The site on this target, an acetyltransferase (GNAT) domain-containing protein, posed a problem of mixed chemistry. Nonpolar side chains from a helix, strands and loops lay among glutamates and glutamines, so a binder had to cover greasy surface without stranding polar groups away from water. All structures and binding outcomes here were in silico predictions from a model, and none was measured.

The target sequence: MSLTIQQVPLEIIWQVRQEVMYPEHTIEQVKLEDDALGRHLGLFAAGELRSVISLFQQGDSLQFRKFATLLPHQGKGFGKHLLQEVFAQAKADGLATIWCNARTAAAPLYQQFGMVPIGETWQQHGHQFVKMQVTL

The starting binder, a 117-residue nanobody (VHH): QVQLQESGGGLVQPGGSLRLSCAASGFTISFYHLRWYRQAPGEEREFVAFIFSPGNFTNYADSVKGRFTISRDNGKNTLYLQMNSLKPEDTAVYFCVAGKLRGPESWGQGTQVTVSS

Folding the sequences together gives this model.
Amino acid sequence: MSLTIQQVPLEIIWQVRQEVMYPEHTIEQVKLEDDALGRHLGLFAAGELRSVISLFQQGDSLQFRKFATLLPHQGKGFGKHLLQEVFAQAKADGLATIWCNARTAAAPLYQQFGMVPIGETWQQHGHQFVKMQVTL
Amino acid sequence: QVQLQESGGGLVQPGGSLRLSCAASGFTISFYHLRWYRQAPGEEREFVAFIFSPGNFTNYADSVKGRFTISRDNGKNTLYLQMNSLKPEDTAVYFCVAGKLRGPESWGQGTQVTVSS
């Protein structure tokens, strides 16, 4: 099975966020203020989009956001594969850290990549969050 | 009634070209992500090409990149597949598909493409 990763236009990223993550939000509500400064990647399996992620670099630090897997067969490792490639490229680029604001329910996945919680938890829209980070 | 109807298949020599059409009725294609799949006898359906609902972002199976072009005409409510440099291994029934990233898909009935001397 051919797996490829490529940049995906913001218009498509917004549609994916709306349809997969926030089906009750408008397209305008899923946009991030700094989207134009980010890199937005998709993982494709045999040419079909399977997973997306948005990356925001500031100095030697990389934040990822809006990480989602699109398929009815979630759990086939497409999201994990995309994240593995993000980590590998960040390491190859000599970056110092990777971090995200994680829902606590997602923390076990990020812990597999060596990420650890940093600081206090907070609540937003009925979900509990914590910053997670790893030094590369 | 939601329907997709393919047309434009036929017999063509290797190296030739065909343009497939997929006319939609009962819904507006500009609200859906659109795809072409194909199936050769005795094989599973194989992804061919994809076009996202907003904009013109496209992607292709490796086997057809550079030879096939997916496009749409929202005014005619029609999806297209331009197939150039056809090879015998492109012989298959071609299906158009419309759907959202979540939820049910609508499939056409298929149109036969045969590439033979």

Each step mutated the baseline, meaning the best design so far, and was compared with it. Numbering ran sequentially along each chain rather than by an antibody scheme, and residues belong to the binder unless marked as the target's.

## Step 1: H33E and P54I

Together, H33E in CDR1 and P54I in CDR2 greatly reduced predicted binding. H33 had lain against target E19 and hydrogen-bonded to it, while P54 had touched target Q15. The mutant could not be placed reliably. Repulsion between E33 and target E19 was a plausible cause, although neither mutation was tested alone.

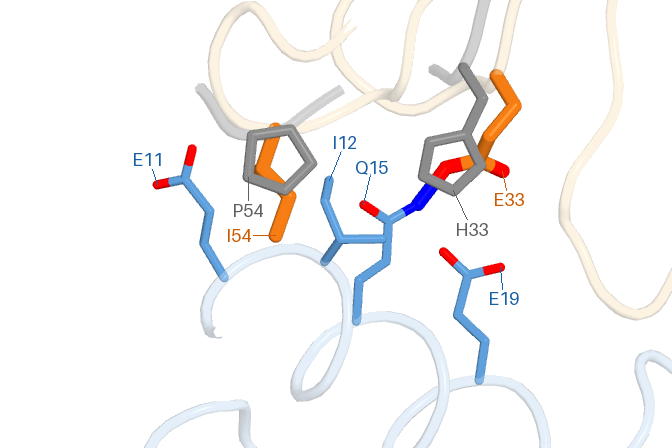
P54I and H33E near target E11, I12, Q15 and E19, with old side chains in gray, new ones in orange and target residues in blue. In every panel, a dashed line is a polar contact in that particular model; the text follows the consensus of the predictions, so the two can differ.

## Step 2: F57L

F57L in CDR2 was predicted to destabilize the complex severely. The phenyl ring had covered a nonpolar patch formed by target P9, I12 and F44, and no dependable pose emerged with leucine. Hydrophobicity alone seemed insufficient here, perhaps because a smaller, branched side chain could not span all three residues.

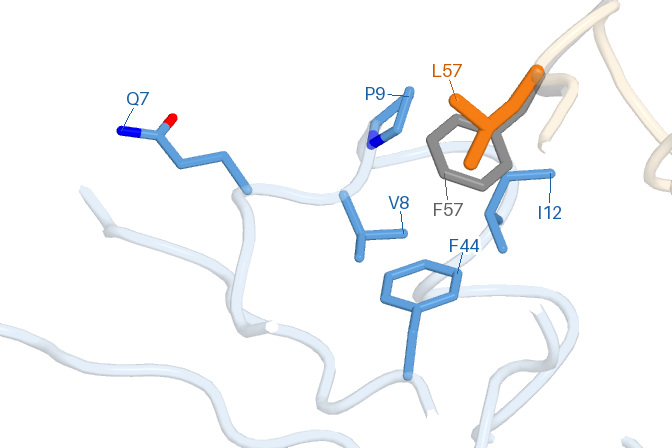
F57L beside target P9, I12 and F44.

## Step 3: L101P

With L101P in CDR3, predicted binding was sharply reduced. Leucine had rested against target V16, E19, V20 and L70, and its backbone had hydrogen-bonded to that glutamate. The mutant's pose was uncertain, but proline lacks an amide hydrogen and restricts the backbone, so it probably compromised both the bond and the packing.

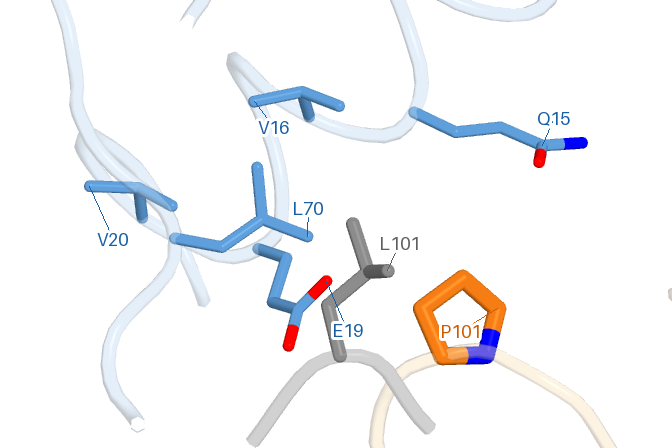
L101P among target V16, E19, V20 and L70.

## Step 4: P54H and G55N

The CDR2 pair P54H and G55N reduced predicted binding. P54 had contacted target Q15, and G55 had only grazed target E11. No trustworthy pose showed what replaced these contacts. Exchanging both a rigid proline and a flexible glycine may have altered the shape of the loop.

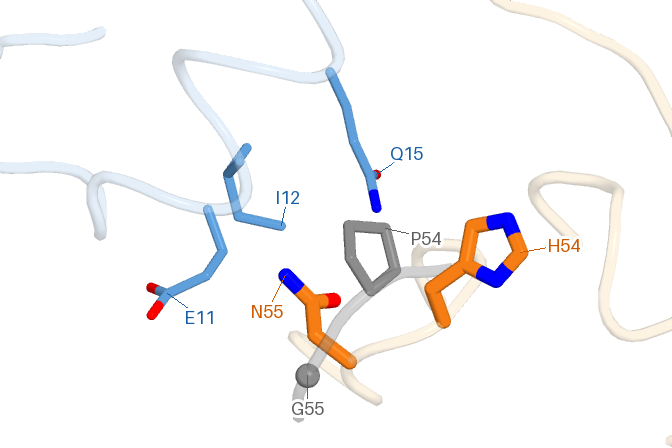
P54H and G55N near target E11, I12 and Q15.

## Step 5: P54R

P54R left predicted binding essentially unchanged. Arginine lay against target Q15 as proline had. Elsewhere, S53 gained a hydrogen bond to target Q15 and R102 gained contact with target V20, without net benefit. Proline thus appeared dispensable, but the mutation was not carried forward.

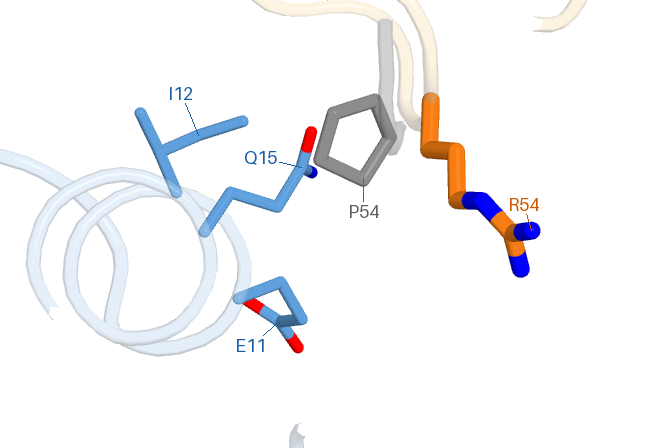
P54R alongside target E11, I12 and Q15.

## Step 6: Y32F and P104G

Combining Y32F in CDR1 with P104G in CDR3 was predicted to destabilize the complex. Neither original residue had touched the target consistently, and the mutant had no reliable placement, so contacts did not explain the result. Glycine might have made CDR3 more flexible and costlier to order.

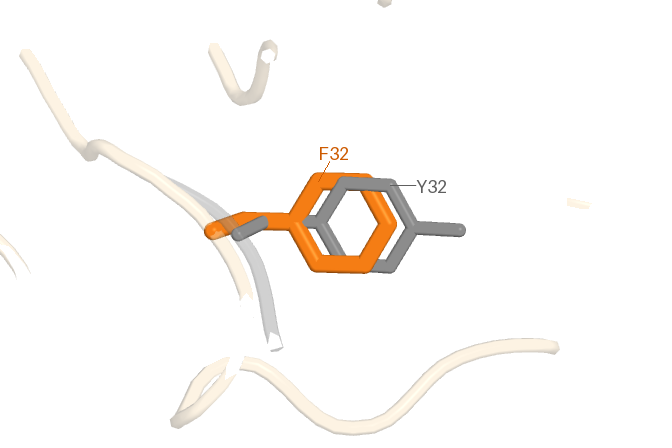
Y32F, with no target residue near enough to draw.

## Step 7: N59V and L101A

After N59V in CDR2 and L101A in CDR3, predicted binding was greatly reduced. N59 had touched target F44 and hydrogen-bonded to the backbone of target G47, a bond that a valine side chain cannot make. Alanine lacked leucine's reach toward target V16, V20 and L70. Either loss could have mattered, and the new pose was unresolved.

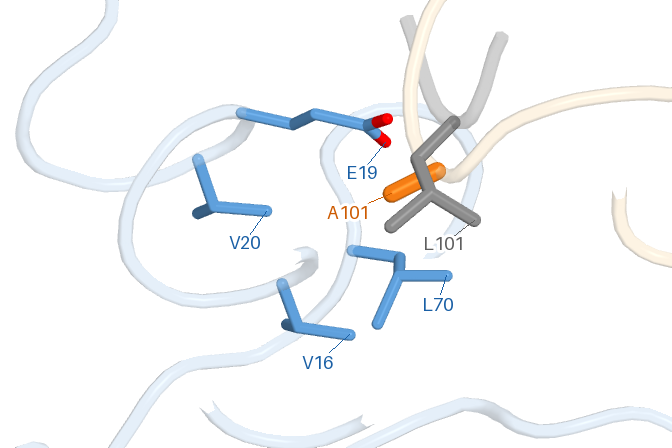
L101A facing target V16, E19, V20 and L70.

## Step 8: F52Y, P54I and K100R

F52Y and P54I in CDR2, with K100R in CDR3, were predicted to destabilize the complex strongly. F52 had covered target I12 and V16, P54 had met target Q15, and K100 had leaned on target E19. With three mutations and no credible pose, the cause could not be assigned. The starting design remained the baseline.

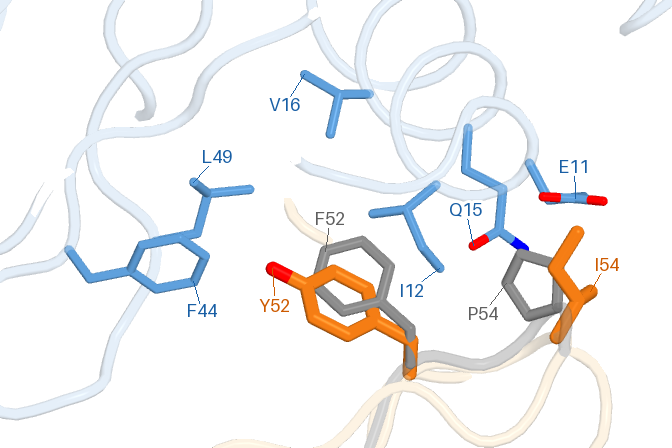
F52Y and P54I near target I12, Q15 and V16.

## Step 9: R35K and R102N

R35K in CDR1 and R102N in CDR3 improved predicted binding, and both entered the baseline. K35 preserved the salt bridge to target E48. Whereas R102 had only skimmed the surface, N102 hydrogen-bonded through its backbone to target E19, rested against target L71 and bonded to that leucine's backbone. H33 left target E19 for a hydrogen bond with target Q15, and F52 lost contact with target V16.

The closer fit of the shorter residue at 102 offered a likely explanation, though the two mutations were never separated.

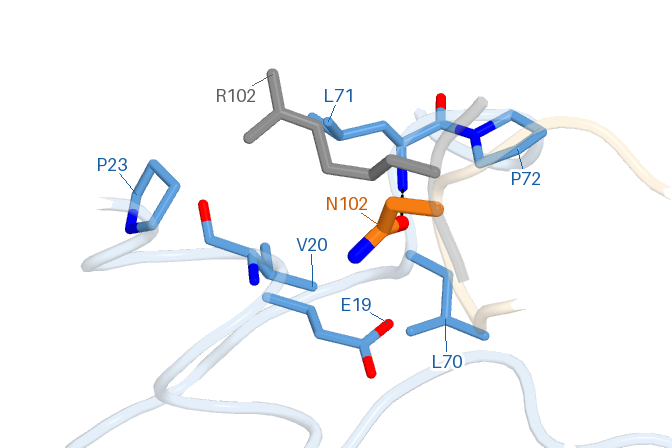
R102N beside target E19, V20, P23 and L71.

## Step 10: I29S

I29S in CDR1 was predicted to stabilize the complex and was carried forward. Neither isoleucine nor serine made lasting contact with the target. Elsewhere, N102 gained contact with target V20, the hydrogen bond from D62 to target S2 reappeared, and H33 lost its bond to target Q15. The benefit was presumably indirect, perhaps arising from the conformation of CDR1.

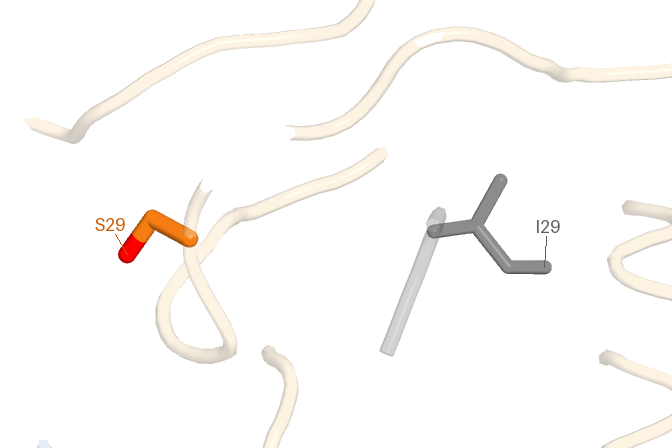
I29S, with the old binder laid onto the new pose and no target residue close enough to show.

## Step 11: G103R

Introducing G103R into CDR3 reduced predicted binding. Glycine had brushed target E19, whereas arginine found no steady partner, and N102 lost its contact with target V20. A positive charge near the glutamate therefore produced no salt bridge, and the bulkier residue may have disturbed the loop.

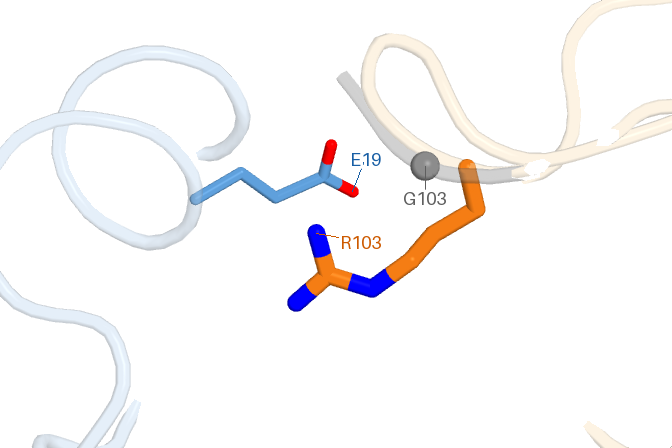
G103R near target E19.

## Step 12: H33M, F52Y and N102S

With H33M, F52Y and N102S, one in each CDR, predicted binding was improved, and all three joined the baseline. Position 33 had no persistent target contact before or after. Y52 kept the ring's contacts with target E11 and I12 but not Q15. S102 retained the backbone bond to target E19 and packing against target E19 and L71, while giving up asparagine's other contacts.

Meanwhile, F50 gained contact with target F44, and L101 with target V16 and L70. Better seating of these nonpolar neighbors may have explained the gain, which could not be credited to any one mutation.

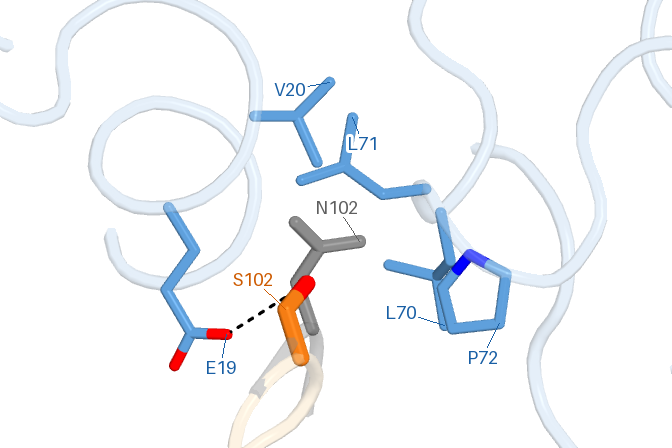
N102S among target E19, V20, L70 and L71.

## Step 13: K100H

K100H in CDR3 was predicted to destabilize the complex. Lysine had lain against target E19, which histidine scarcely reached. F31 also lost contact with target Q15, and L101 with target L70. A long, positive side chain probably suited this acidic spot better than a shorter, mostly neutral ring.

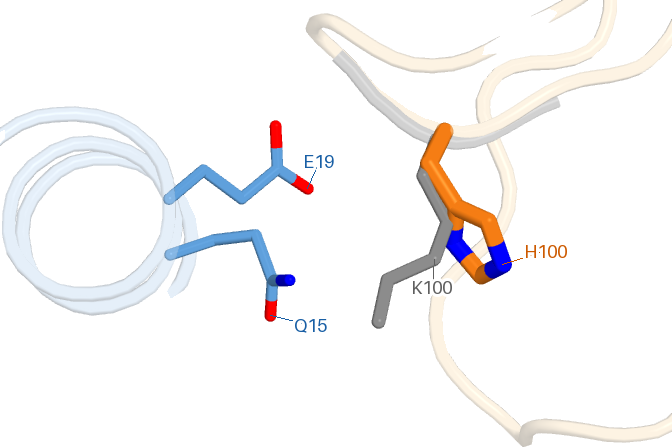
K100H beside target Q15 and E19.

## Step 14: F31N and S102H

Pairing F31N in CDR1 with S102H in CDR3 sharply reduced predicted binding. F31 had covered target I12 and Q15, while N31 only grazed the latter. H102 hydrogen-bonded to target E19 and extended to target P72, and Y52 and L101 each found a new partner. However, K100 lost contact with target E19, and L101 lost both its backbone bond to that glutamate and its contact with target L70. The missing ring, a displaced CDR3, or both may have outweighed the gains.

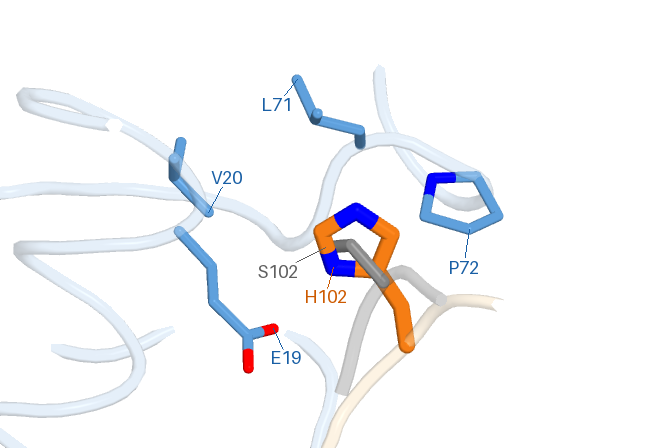
S102H near target E19, V20, L71 and P72.

## Step 15: F31W, F50Y and F57W

F31W in CDR1, with F50Y and F57W in CDR2, was predicted to destabilize the complex greatly. W57 still covered target P9, I12 and F44, but W31 lost target I12 and hardly reached target Q15. Y50 made only glancing contact with target F44, and L101 lost target V16. The larger aromatics apparently fitted poorly as a set, though their separate effects were unknown.

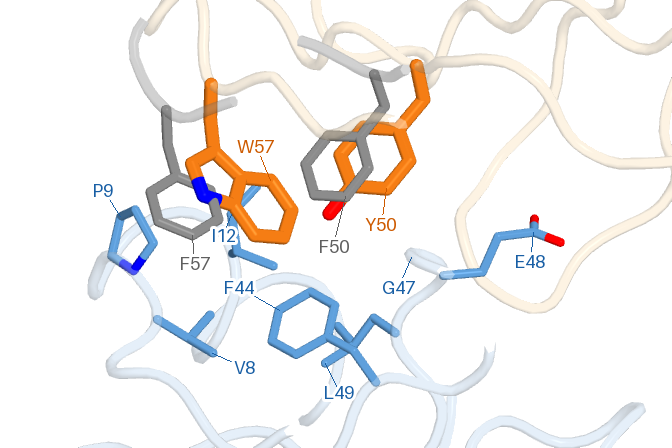
F57W and F50Y with target P9, I12, F44, G47 and E48.

## Step 16: F50Y, F57P and N59K

When CDR2 received F50Y, F57P and N59K, predicted binding was severely reduced. Both phenylalanines had contacted target F44, and N59 had bonded to the backbone of target G47. No convincing pose was obtained. In light of step 2, losing the ring at 57 could have been enough, although the other mutations may have contributed.

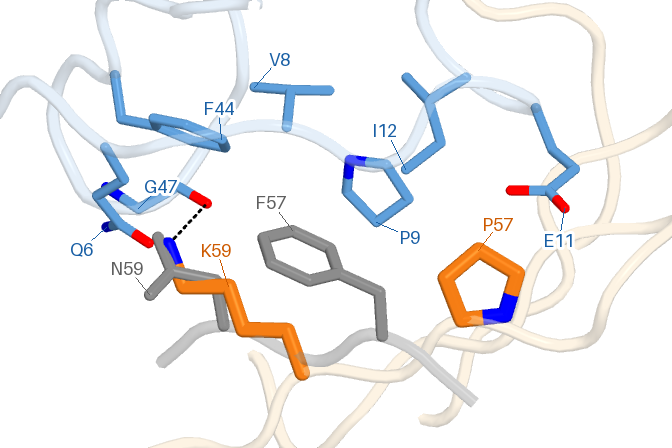
F57P and N59K near target P9, I12, F44 and G47.

## Step 17: Y52N and L101N

Y52N in CDR2 and L101N in CDR3 left predicted binding about the same, and the baseline stood. N52 still touched target I12 and replaced packing against target E11 with a hydrogen bond. N101 kept the backbone bond to target E19 and the contacts with target V16 and L70, adding hydrogen bonds to target Q15 and E19. Nearby packing shifted, with F50 moving from target F44 to target I12. The new polar bonds may have offset the loss of nonpolar surface.

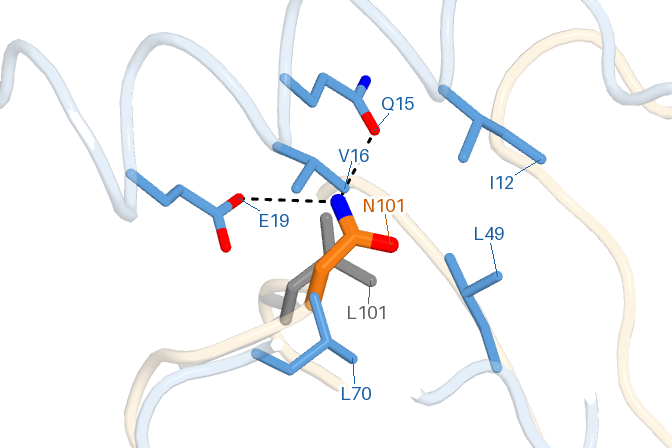
L101N among target Q15, V16, E19 and L70.

## Step 18: F31M

F31M in CDR1 reduced predicted binding. Methionine held neither of the ring's contacts with target I12 and Q15, and L101 lost target L70. Y32 and Y52 picked up contact with target Q15, and Y52 bonded to the backbone of target E11, but these did not compensate. A flat phenyl ring seemed to suit this helix surface better than a flexible chain.

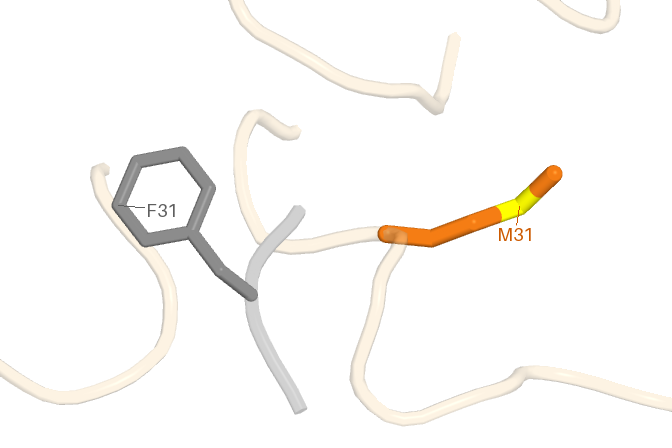
F31M, with the old binder superimposed on the new pose and no target residue within drawing range.

## The resulting design and its lessons

The best design came from step 12 and carried I29S, H33M, R35K, F52Y and R102S, the last by way of asparagine. Its predicted binding was greatly improved over the start, and its interface was modelled with confidence.

Its sequence: QVQLQESGGGLVQPGGSLRLSCAASGFTSSFYMLKWYRQAPGEEREFVAFIYSPGNFTNYADSVKGRFTISRDNGKNTLYLQMNSLKPEDTAVYFCVAGKLSGPESWGQGTQVTVSS

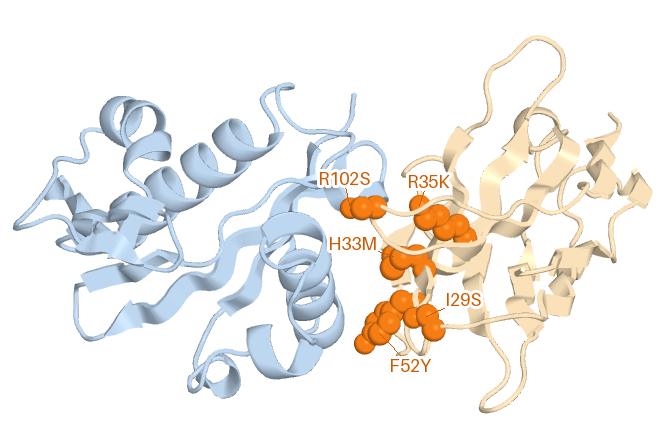
The whole final complex, with the target in pale blue, the binder in pale orange and side chains that differ from the start as orange spheres.

The predictions favored phenylalanine at 31, 50 and 57, covering target P9, I12, Q15 and F44. Single mutations supported this at 57 and 31, whereas 50 was changed only in combination. Polar partners completed that side of the interface: K35 and Y37 for target E48, N59 for the backbone of target G47, and D62 for target S2. Y37 and D62 went untested, as did F47, which lay against target G47 and E48.

Around target E19, the predictions favored lysine at 100 and backbone hydrogen bonds from 101 and 102. Position 101 appeared to need a free backbone amide and enough side chain to reach target V16 and L70. Leucine served, as did asparagine when paired with Y52N. The improved designs carried a small polar residue at 102, and serine was preferred to isoleucine at 29, away from the interface.

The predictions disfavored proline at 101, leucine at 57, methionine at 31, histidine at 100, arginine at 103 and enlarging the three phenylalanines together. Overall, they favored closely fitted rings over the nonpolar patch and a CDR3 that offered its backbone to target E19.